Mutating a nanobody against a ribosomal protein from Opalozoa

The target is a ribosomal protein from Opalozoa, or possibly one domain of it: MSVKVNSETLSKALDNILDYSAGKEIEMDGETLKGKKRGFVETVELQVTLKQIDPAKDKRFAGSFQLPNPTRAKINVCVFVNDKHEQLCKKENIPCMNVDEITAINKNKKVIRKLCKKYDAFLASDTLIKKLPRLIGPGLNRAGKFPSVITNSEDPAEKVKGILHTVKFQMKKVLCLSVPVGHVELTKDQLKSNIVLSINFLVSLLKKKWQNIKVVYIKSTMGPVQQIYF

The starting nanobody, numbered sequentially along its chain, is: QVQLVESGGGVVQAGGSLRLSCAASGSDLSSAIMAWYRQAPGNVRRLVAAIVGSTGYTNYEDSVRGRFTISRDNAENTVSLQMNSLKPEDTAIYYCNVLFVDPRTKYYESSWGQGTQVTVSS

Modelled complex:
């Protein structure tokens, strides 16, 4: 089965993304655009529009895949910990909250909102995951940040590193997906690998494969979109 | 055109091991992405593990991480999947996949093998 992305189209799109983020001029649609170098490392996002799916009736898909290169430059993670995981997190200086600290939140919406602003992702010990809705209320889930599970045998430090390389596709009510697949300090070849693997993985989750893909774009955080599938 | 031949499937007891092999021919695949997928009866084909030929980077589905190892022999143009600590839920047809750039069309291409059955009895 063909991966319906032309390698020269992807290569040009990435040249534009990387040049724009470096402050260089790029040519798009007969116009010259002046890039702008940012004070932060921009994420490269993959945006996919689906077709021939009814989000109200069709079964929703979800899947995660670890990419060969990081999906973004930095991720702030907080771990809700049992005693074992607490010891491991403190040893590695990983932000964590034990049961007493979680209980002290007392479902305060203001505190939950601050946690969501401070951290990009959350992890939780498997012994705590079922208790979390009662202890902290719905706020993390409503923000799309409900914790992922760490089993008792897993190392929090390794799990945090794994999150940085993970792309997650989850079908929601709308047919547009946007996921991080890298950052502008990666090489062009590293970005190609992440992007192509991400698309191939997404297509594997779809019932009609490429027939469910309407259009694919890539872009840096602040840059113009580059279409790679028409 | 790339052709893939899988081998190494069979019947094994739970806790046992198997090694799958996939030989690729028909193109230079040194920079290709090679992968193993599996399909249980009544389910969709799902990615199990991938290896990026240009960097050697490997990646695994969560349920197999730590038990399965994907590897590649560039000289023989083969990809292997070492499966340890097998469980009944690993029972499936395993497919080899190669993702590469077709030198004529310049599109990314995905080629599949015919599959090899793995059955894990309890």
């Amino acid at each position: 089965m063909s991966v319906k992305v032309n390698s020269e189209t992807l290569s040009k799109a990435l040249d534009n993304i990387l040049d724009y983020s470096a402050g260089k001029e790029i040519e798009m649609d007969g116009e010259t655009l002046k890039g702008k170098k940012r004070g932060f490392v921009e994420t490269v996002e993959l945006q996919v529009t689906l077709k021939q799916i009814d989000p109200a009736k069709d079964k929703r898909f979800a899947g995660s895949f670890q990419l060969p290169n990081p999906t973004r430059a930095k991720i702030n993670v907080c771990v809700f910990v049992n005693d074992k995981h607490e010891q491991l997190c403190k040893k590695e200086n990983i932000p964590c909250m034990n049961v007493d600290e979680i209980t002290a939140i007392n479902k305060n919406k203001k505190v939950i909102r601050k946690l969501c602003k401070k951290y990009d992702a959350f992890l939780a010990s498997d012994t705590l995951i079922k208790k979390l809705p009662r202890l902290i209320g719905p706020g993390l889930n409503r923000a799309g940040k409900f914790p992922s599970v760490i089993t008792n045998s897993e190392d929090p430090a390794e799990k945090v590193k794994g999150i940085l390389h993970t792309v997650k596709f989850q079908m929601k009510k709308v047919l547009c997906l946007s996921v991080p697949v890298g950052h502008v300090e990666l090489t062009k070849d590293q970005l190609k690998s992440n992007i192509v693997l991400s698309i191939n993985f997404l297509v594997s989750l779809l019932k009609k494969k490429w027939q469910n893909i309407k259009v694919v774009y890539i872009k840096s955080t602040m840059g113009p979109v580059q279409q790679i599938y028409f | 055109q790339v052709q893939l031949v899988e081998s190494g499937g069979g019947v094994v007891q739970a806790g046992g091991s198997l090694r799958l092999s996939c030989a690729a021919s028909g193109s230079d695949l040194s920079s290709a992405i090679m992968a193993w997928y599996r399909q249980a009866p009544g389910n969709v084909r799902r990615l199990v593990a991938a290896i990026v030929g240009s960097t050697g980077y490997t990646n695994y589905e969560d349920s197999v991480r730590g038990r399965f190892t994907i590897s590649r022999d560039n000289a023989e143009n083969t990809v292997s999947l070492q499966m340890n600590s097998l469980k009944p839920e690993d029972t499936a047809i395993y497919y080899c996949n190669v993702l590469f750039v077709d030198p004529r069309t310049k599109y990314y291409e995905s080629s599949w093998g015919q599959g090899t059955q793995v059955t894990v009895s309890s």

The structures and effects on binding described here are a model's predictions, plausible but not measured.

What happens when binder position 107, in the CDR3 loop, changes from Y to R?

Result: Predicted affinity falls, and the starting sequence remains the working design. Y107 lies against target K4, V5 and N6. Arginine gives up that packing and brings its positive charge near that of K4. Repulsion is a likely cost, and a new hydrogen bond from binder E109 to target S2 does not make up for it.

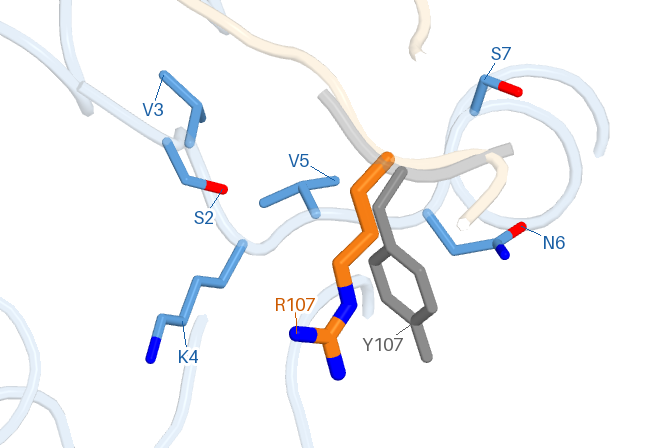
Y to R at position 107 beside target S2 through S7, with the old side chain gray, the new one orange and target residues blue. The close-ups each come from a single predicted structure, whose polar contacts are dashed; only those that persist from model to model count as bonds in the text.

How does K to V at position 106, also in CDR3, affect binding?

Result: The candidate is far less likely to bind, by the model, and is dropped. K106 hydrogen bonds to target S7 through its backbone and rests against target E8. With valine, the model cannot place the binder reliably, so there are no new contacts to read. A short, branched side chain may suit this stretch of loop poorly.

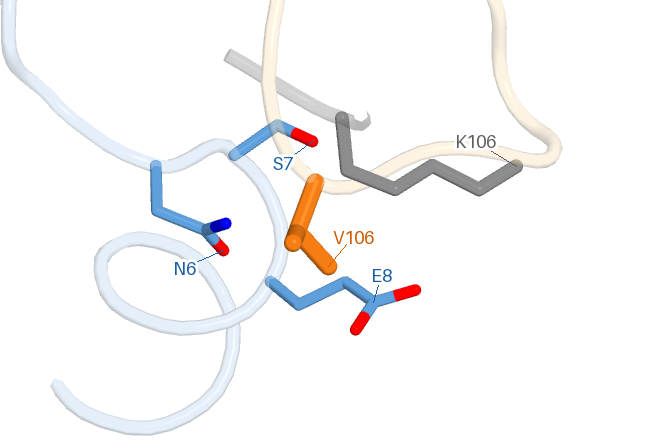
K to V at position 106, laid onto the earlier design's pose, near target N6, S7 and E8.

What does V to E at position 101 in CDR3 do?

Result: Predicted affinity rises sharply, and E101 enters the working design. Valine only touches target S7, whereas glutamate keeps that contact and adds a hydrogen bond, so a polar partner seems to suit the serine hydroxyl. The binder's framework gains contacts too: Y37 meets target F201, the R45 backbone bonds to target S204, and R46 bonds to the backbone of target A62.

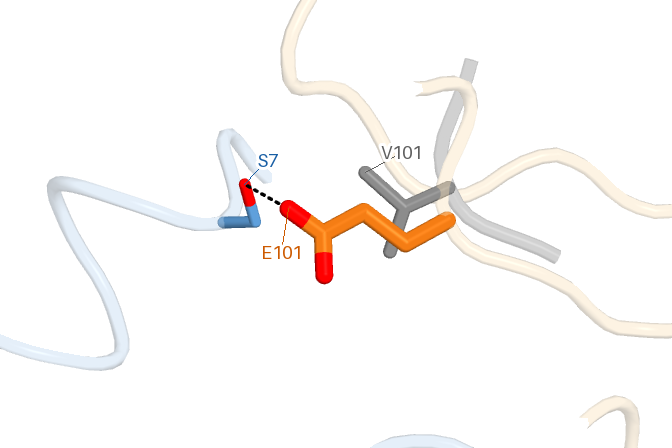
V to E at position 101, next to target S7.

What follows from Y to F at position 108 in CDR3?

Result: The mutation is predicted to be very harmful, so Y108 stays. Tyrosine sits among target V3, V5, S7, L10 and V196 and pairs its backbone with V3 and V5. Phenylalanine keeps much of this but loses both the packing and the backbone bond with V5. Despite some new contacts, binder Y37, L47 and A50 also part from target F201, L197 and F65, respectively. The tyrosine hydroxyl may help seat the ring, although no hydrogen bond is modelled for it.

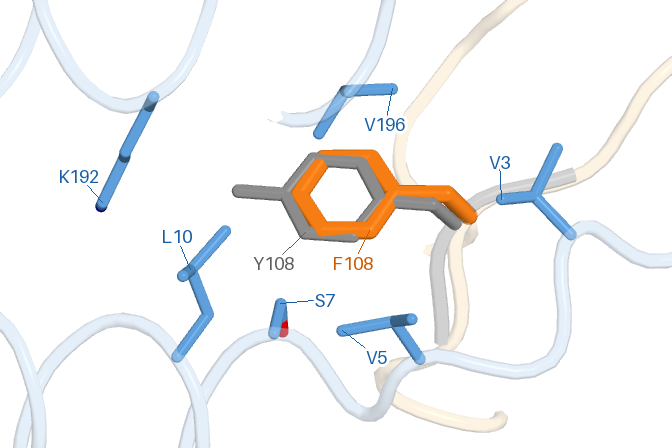
Y to F at position 108, among target V3, V5, S7, L10, K192 and V196.

In the CDR2 loop, how does Y to K at position 57 fare?

Result: This candidate is expected to be a stronger binder and becomes the working design. Y57 leans on target P68, while lysine hydrogen bonds to the P68 backbone and to target N69. Nearby, binder N59 gains packing against target F65 and P68. A slimmer side chain may fit this part of the target more easily than a ring.

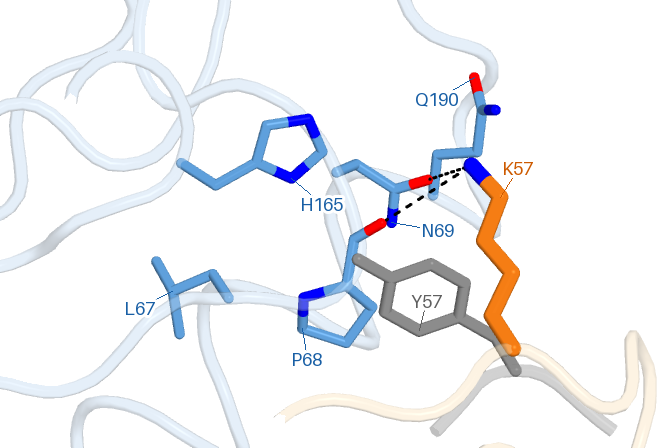
Y to K at position 57, with target L67, P68, N69, H165 and Q190.

What is the effect of Y to G at position 107?

Result: The mutation is predicted to be harmless but brings no gain, so it is not kept. The ring's packing on target K4, V5 and N6 disappears, as do some neighboring CDR3 contacts, while the glycine backbone bonds to target S7. The ring appears dispensable, which supports charge as the trouble with arginine here.

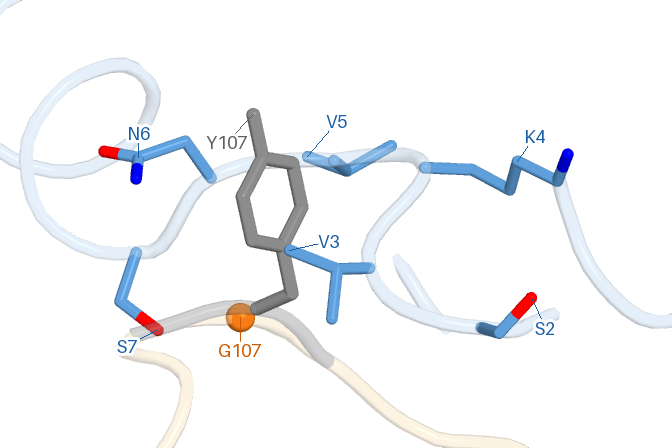
Y to G at position 107, alongside target S2 through S7.

How does the design respond to Y to N at position 108?

Result: By the model, binding becomes much less likely, and the working design keeps Y108. No dependable arrangement of the complex emerges. Asparagine is small and polar, and probably cannot fill the space that tyrosine occupies among the hydrophobic target residues V3, V5, L10 and V196.

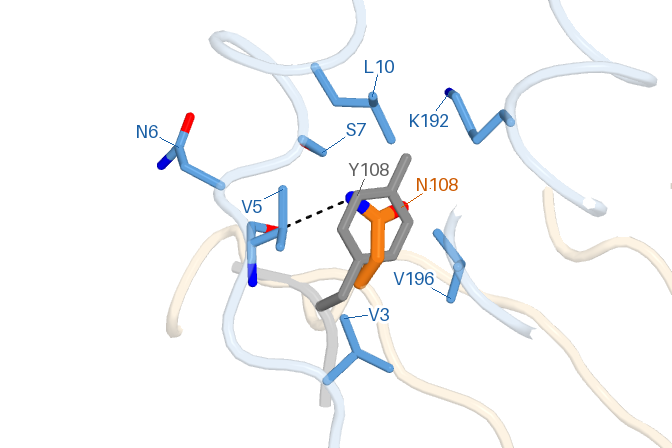
Y to N at position 108, with target residues including V3, V5, L10 and V196.

What comes of L to F at position 99 in CDR3?

Result: Predicted affinity is about the same, and L99 stays. Leucine contacts target V196, L197 and N200, and phenylalanine trades L197 for V3. Some framework hydrogen bonds form while others are lost, including that from binder Y37 to target N200. This largely hydrophobic patch of helix seems to accept either nonpolar side chain.

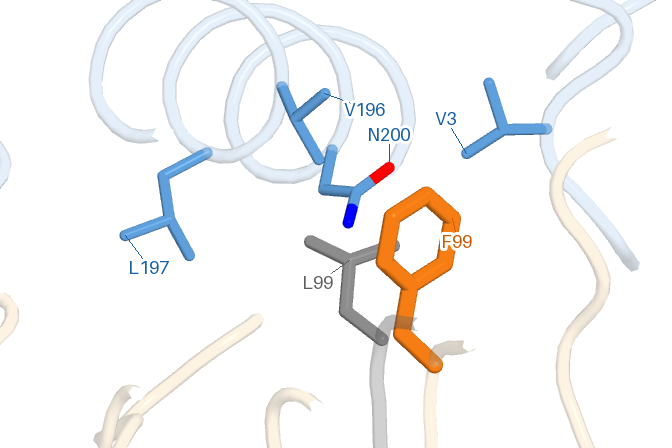
L to F at position 99, facing target V3, V196, L197 and N200.

What happens with N to V at position 59 in CDR2?

Result: The candidate is predicted to bind about as tightly as the working design and is set aside. N59 touches target F65, Q66 and P68 and hydrogen bonds to the backbone of target L67. Valine lies against Q66, L67 and P68 without that bond, suggesting that the bond is worth little or that nonpolar contact replaces it.

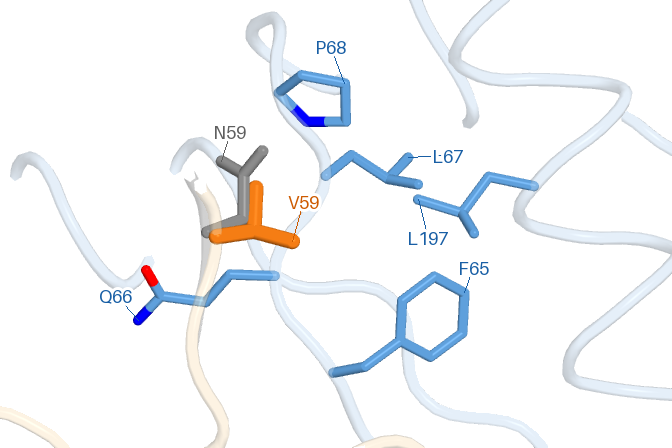
N to V at position 59, near target F65 through P68 and L197.

How does E to N at position 109 in CDR3 turn out?

Result: Predicted affinity hardly moves, so E109 remains. Glutamate rests against target S2, while the shorter, neutral asparagine only grazes target M1, S2 and V3. Neither the charge nor this contact at the tip of the target chain appears to contribute much.

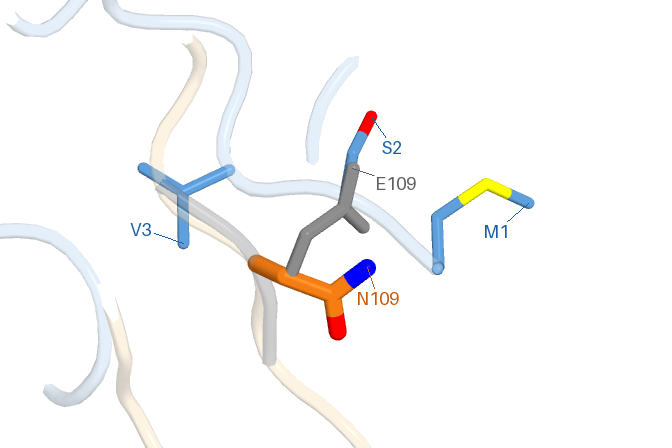
E to N at position 109, beside target M1, S2 and V3.

What does K to T at position 57 do?

Result: The candidate is expected to be a similarly strong binder, and the working design keeps K57. Threonine gives up the hydrogen bonds to target P68 and N69 and simply sits against P68. The earlier gain may therefore owe more to removing the bulky tyrosine than to lysine's bonds or charge.

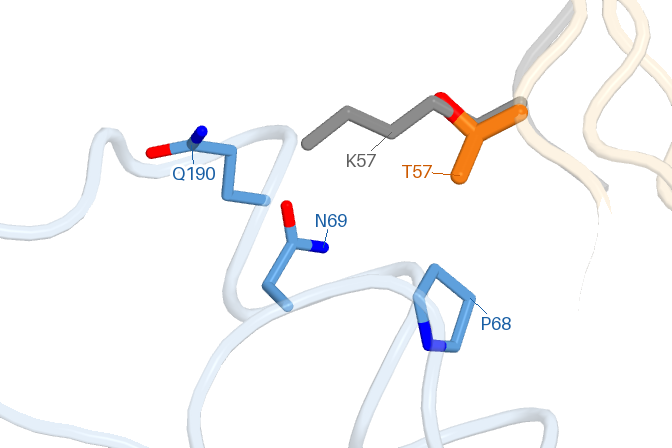
K to T at position 57, with target P68, N69 and Q190.

What is the outcome of Y to H at position 108?

Result: The candidate is predicted to bind far more weakly and is discarded. Histidine preserves the backbone pairing with target V3 and V5 and most of the packing, but no longer reaches target L10. Binder R45, A50 and E109 also lose contacts with target S204, F65 and S2, respectively. Taken with phenylalanine and asparagine, this suggests that the site needs both tyrosine's reach and its polar tip.

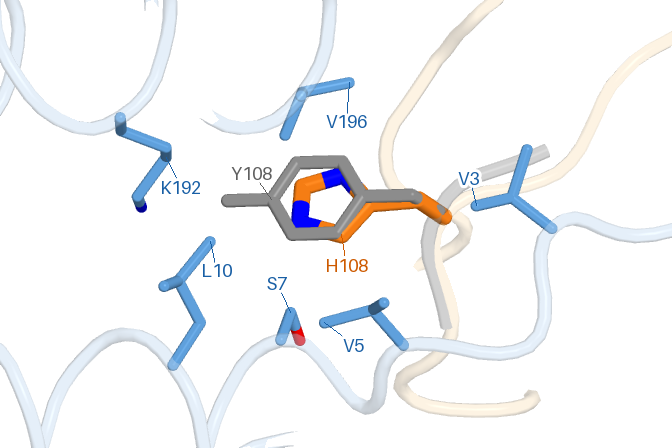
Y to H at position 108, among target V3, V5, S7, L10, K192 and V196.

How does L to P at position 99 affect the design?

Result: Predicted affinity falls steeply, and L99 is retained. Leucine lies against target V196, L197 and N200, but with proline the model finds no convincing way to dock the binder. Proline restricts the backbone and lacks an amide hydrogen, so it may distort the base of CDR3 in a way that leucine and phenylalanine do not.

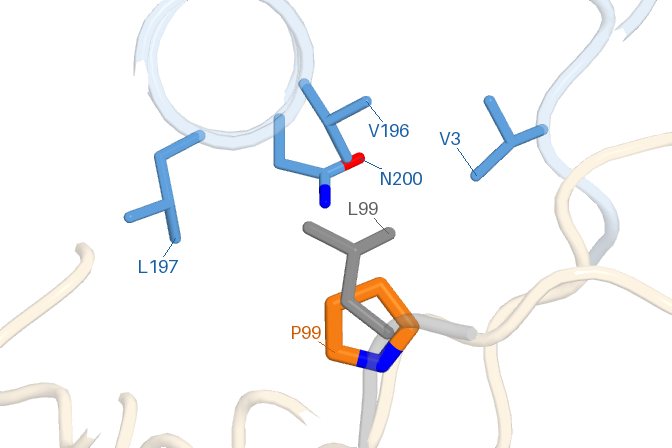
L to P at position 99, with target V3, V196, L197 and N200.

What follows from K to R at position 106?

Result: This mutation is predicted to be neutral and is not carried forward. Arginine keeps the backbone hydrogen bonds to target N6 and S7 and forms a salt bridge with target E8, which lysine only touches. Given the valine result, a long, positive side chain that preserves the backbone pairing may count for more than the salt bridge itself.

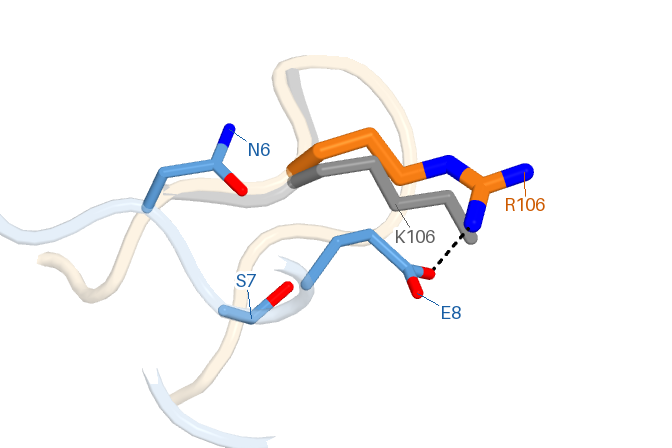
K to R at position 106, near target N6, S7 and E8.

What happens with Y to T at position 107?

Result: By the model, the candidate is about as likely to bind as before, and Y107 stays. Threonine loses the ring's packing along target K4 to N6 and only brushes V5 to S7, while binder K106 gains a salt bridge to target E8. Like glycine, it suggests that a small, uncharged residue is enough here.

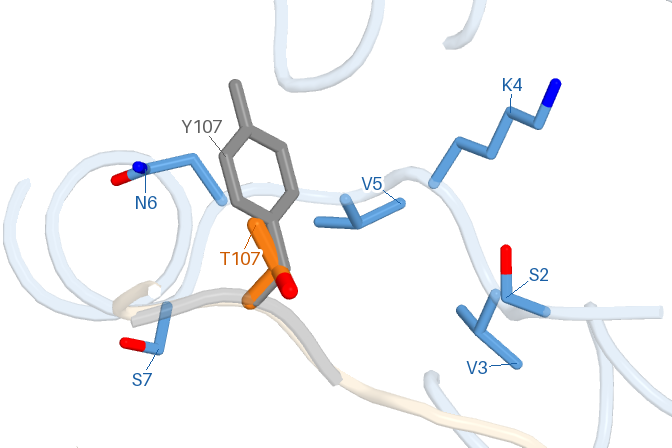
Y to T at position 107, alongside target S2 through S7.

How does E to T at position 109 fare?

Result: The mutation is predicted to be harmless, with no benefit, and the working design is unchanged. Glutamate's contact with target S2 gives way to a faint touch on target M1 to V3. This matches asparagine and again implies that the side chain does little for the interface.

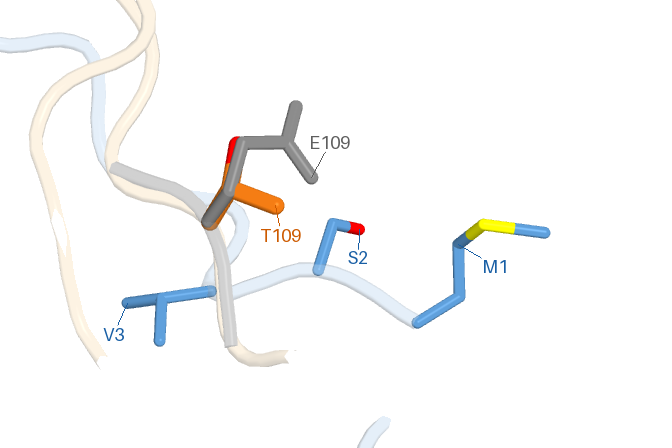
E to T at position 109, beside target M1, S2 and V3.

What comes of N to G at position 59?

Result: The candidate is predicted to bind more tightly, and G59 joins the working design. Glycine gives up asparagine's packing and its bond to target L67, scarcely reaching target F65 to P68. However, binder Y60 now pairs backbone to backbone with target Q66, binder D62 forms a salt bridge with target K159, and binder A50 meets target L197. Removing the side chain probably lets this strand settle closer, which valine would not allow.

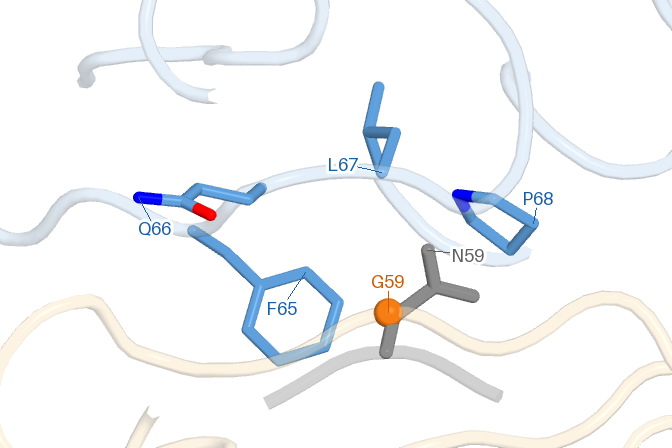
N to G at position 59, near target F65, Q66, L67 and P68.

The best design overall carries V to E at position 101, Y to K at position 57 and N to G at position 59, and is expected to be a much stronger binder than the start. Its sequence is: QVQLVESGGGVVQAGGSLRLSCAASGSDLSSAIMAWYRQAPGNVRRLVAAIVGSTGKTGYEDSVRGRFTISRDNAENTVSLQMNSLKPEDTAIYYCNVLFEDPRTKYYESSWGQGTQVTVSS

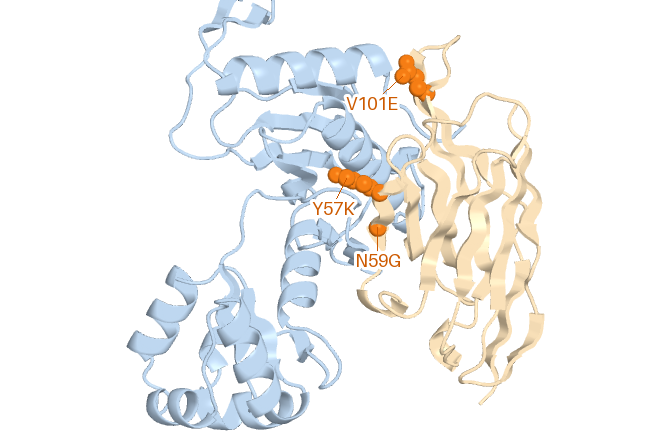
The whole final complex, with the target pale blue, the binder pale orange and the side chains that differ from the start as orange spheres.

Against this target, the predictions favor a CDR3 that pairs its backbone with the target's N-terminal stretch, around V5 to S7. They favor tyrosine at binder position 108, reaching target L10 and V196, and glutamate at 101, bonding to target S7. Lysine or arginine suits position 106 beside target E8, and leucine or phenylalanine suits position 99 against target V196 and N200.

In CDR2 they favor less bulk: lysine or threonine over tyrosine at 57, and glycine at 59, with binder Y60 pairing to target Q66. Binder Y37, L47 and A50 complete the modelled interface around target F65, L197, N200 and F201, although no candidate tests those positions.

Binder positions 107 and 109 accept smaller, uncharged residues with little predicted effect. The changes to avoid, by the model, are replacing Y108, even with another aromatic residue, and placing proline at 99, valine at 106 or arginine at 107 next to target K4.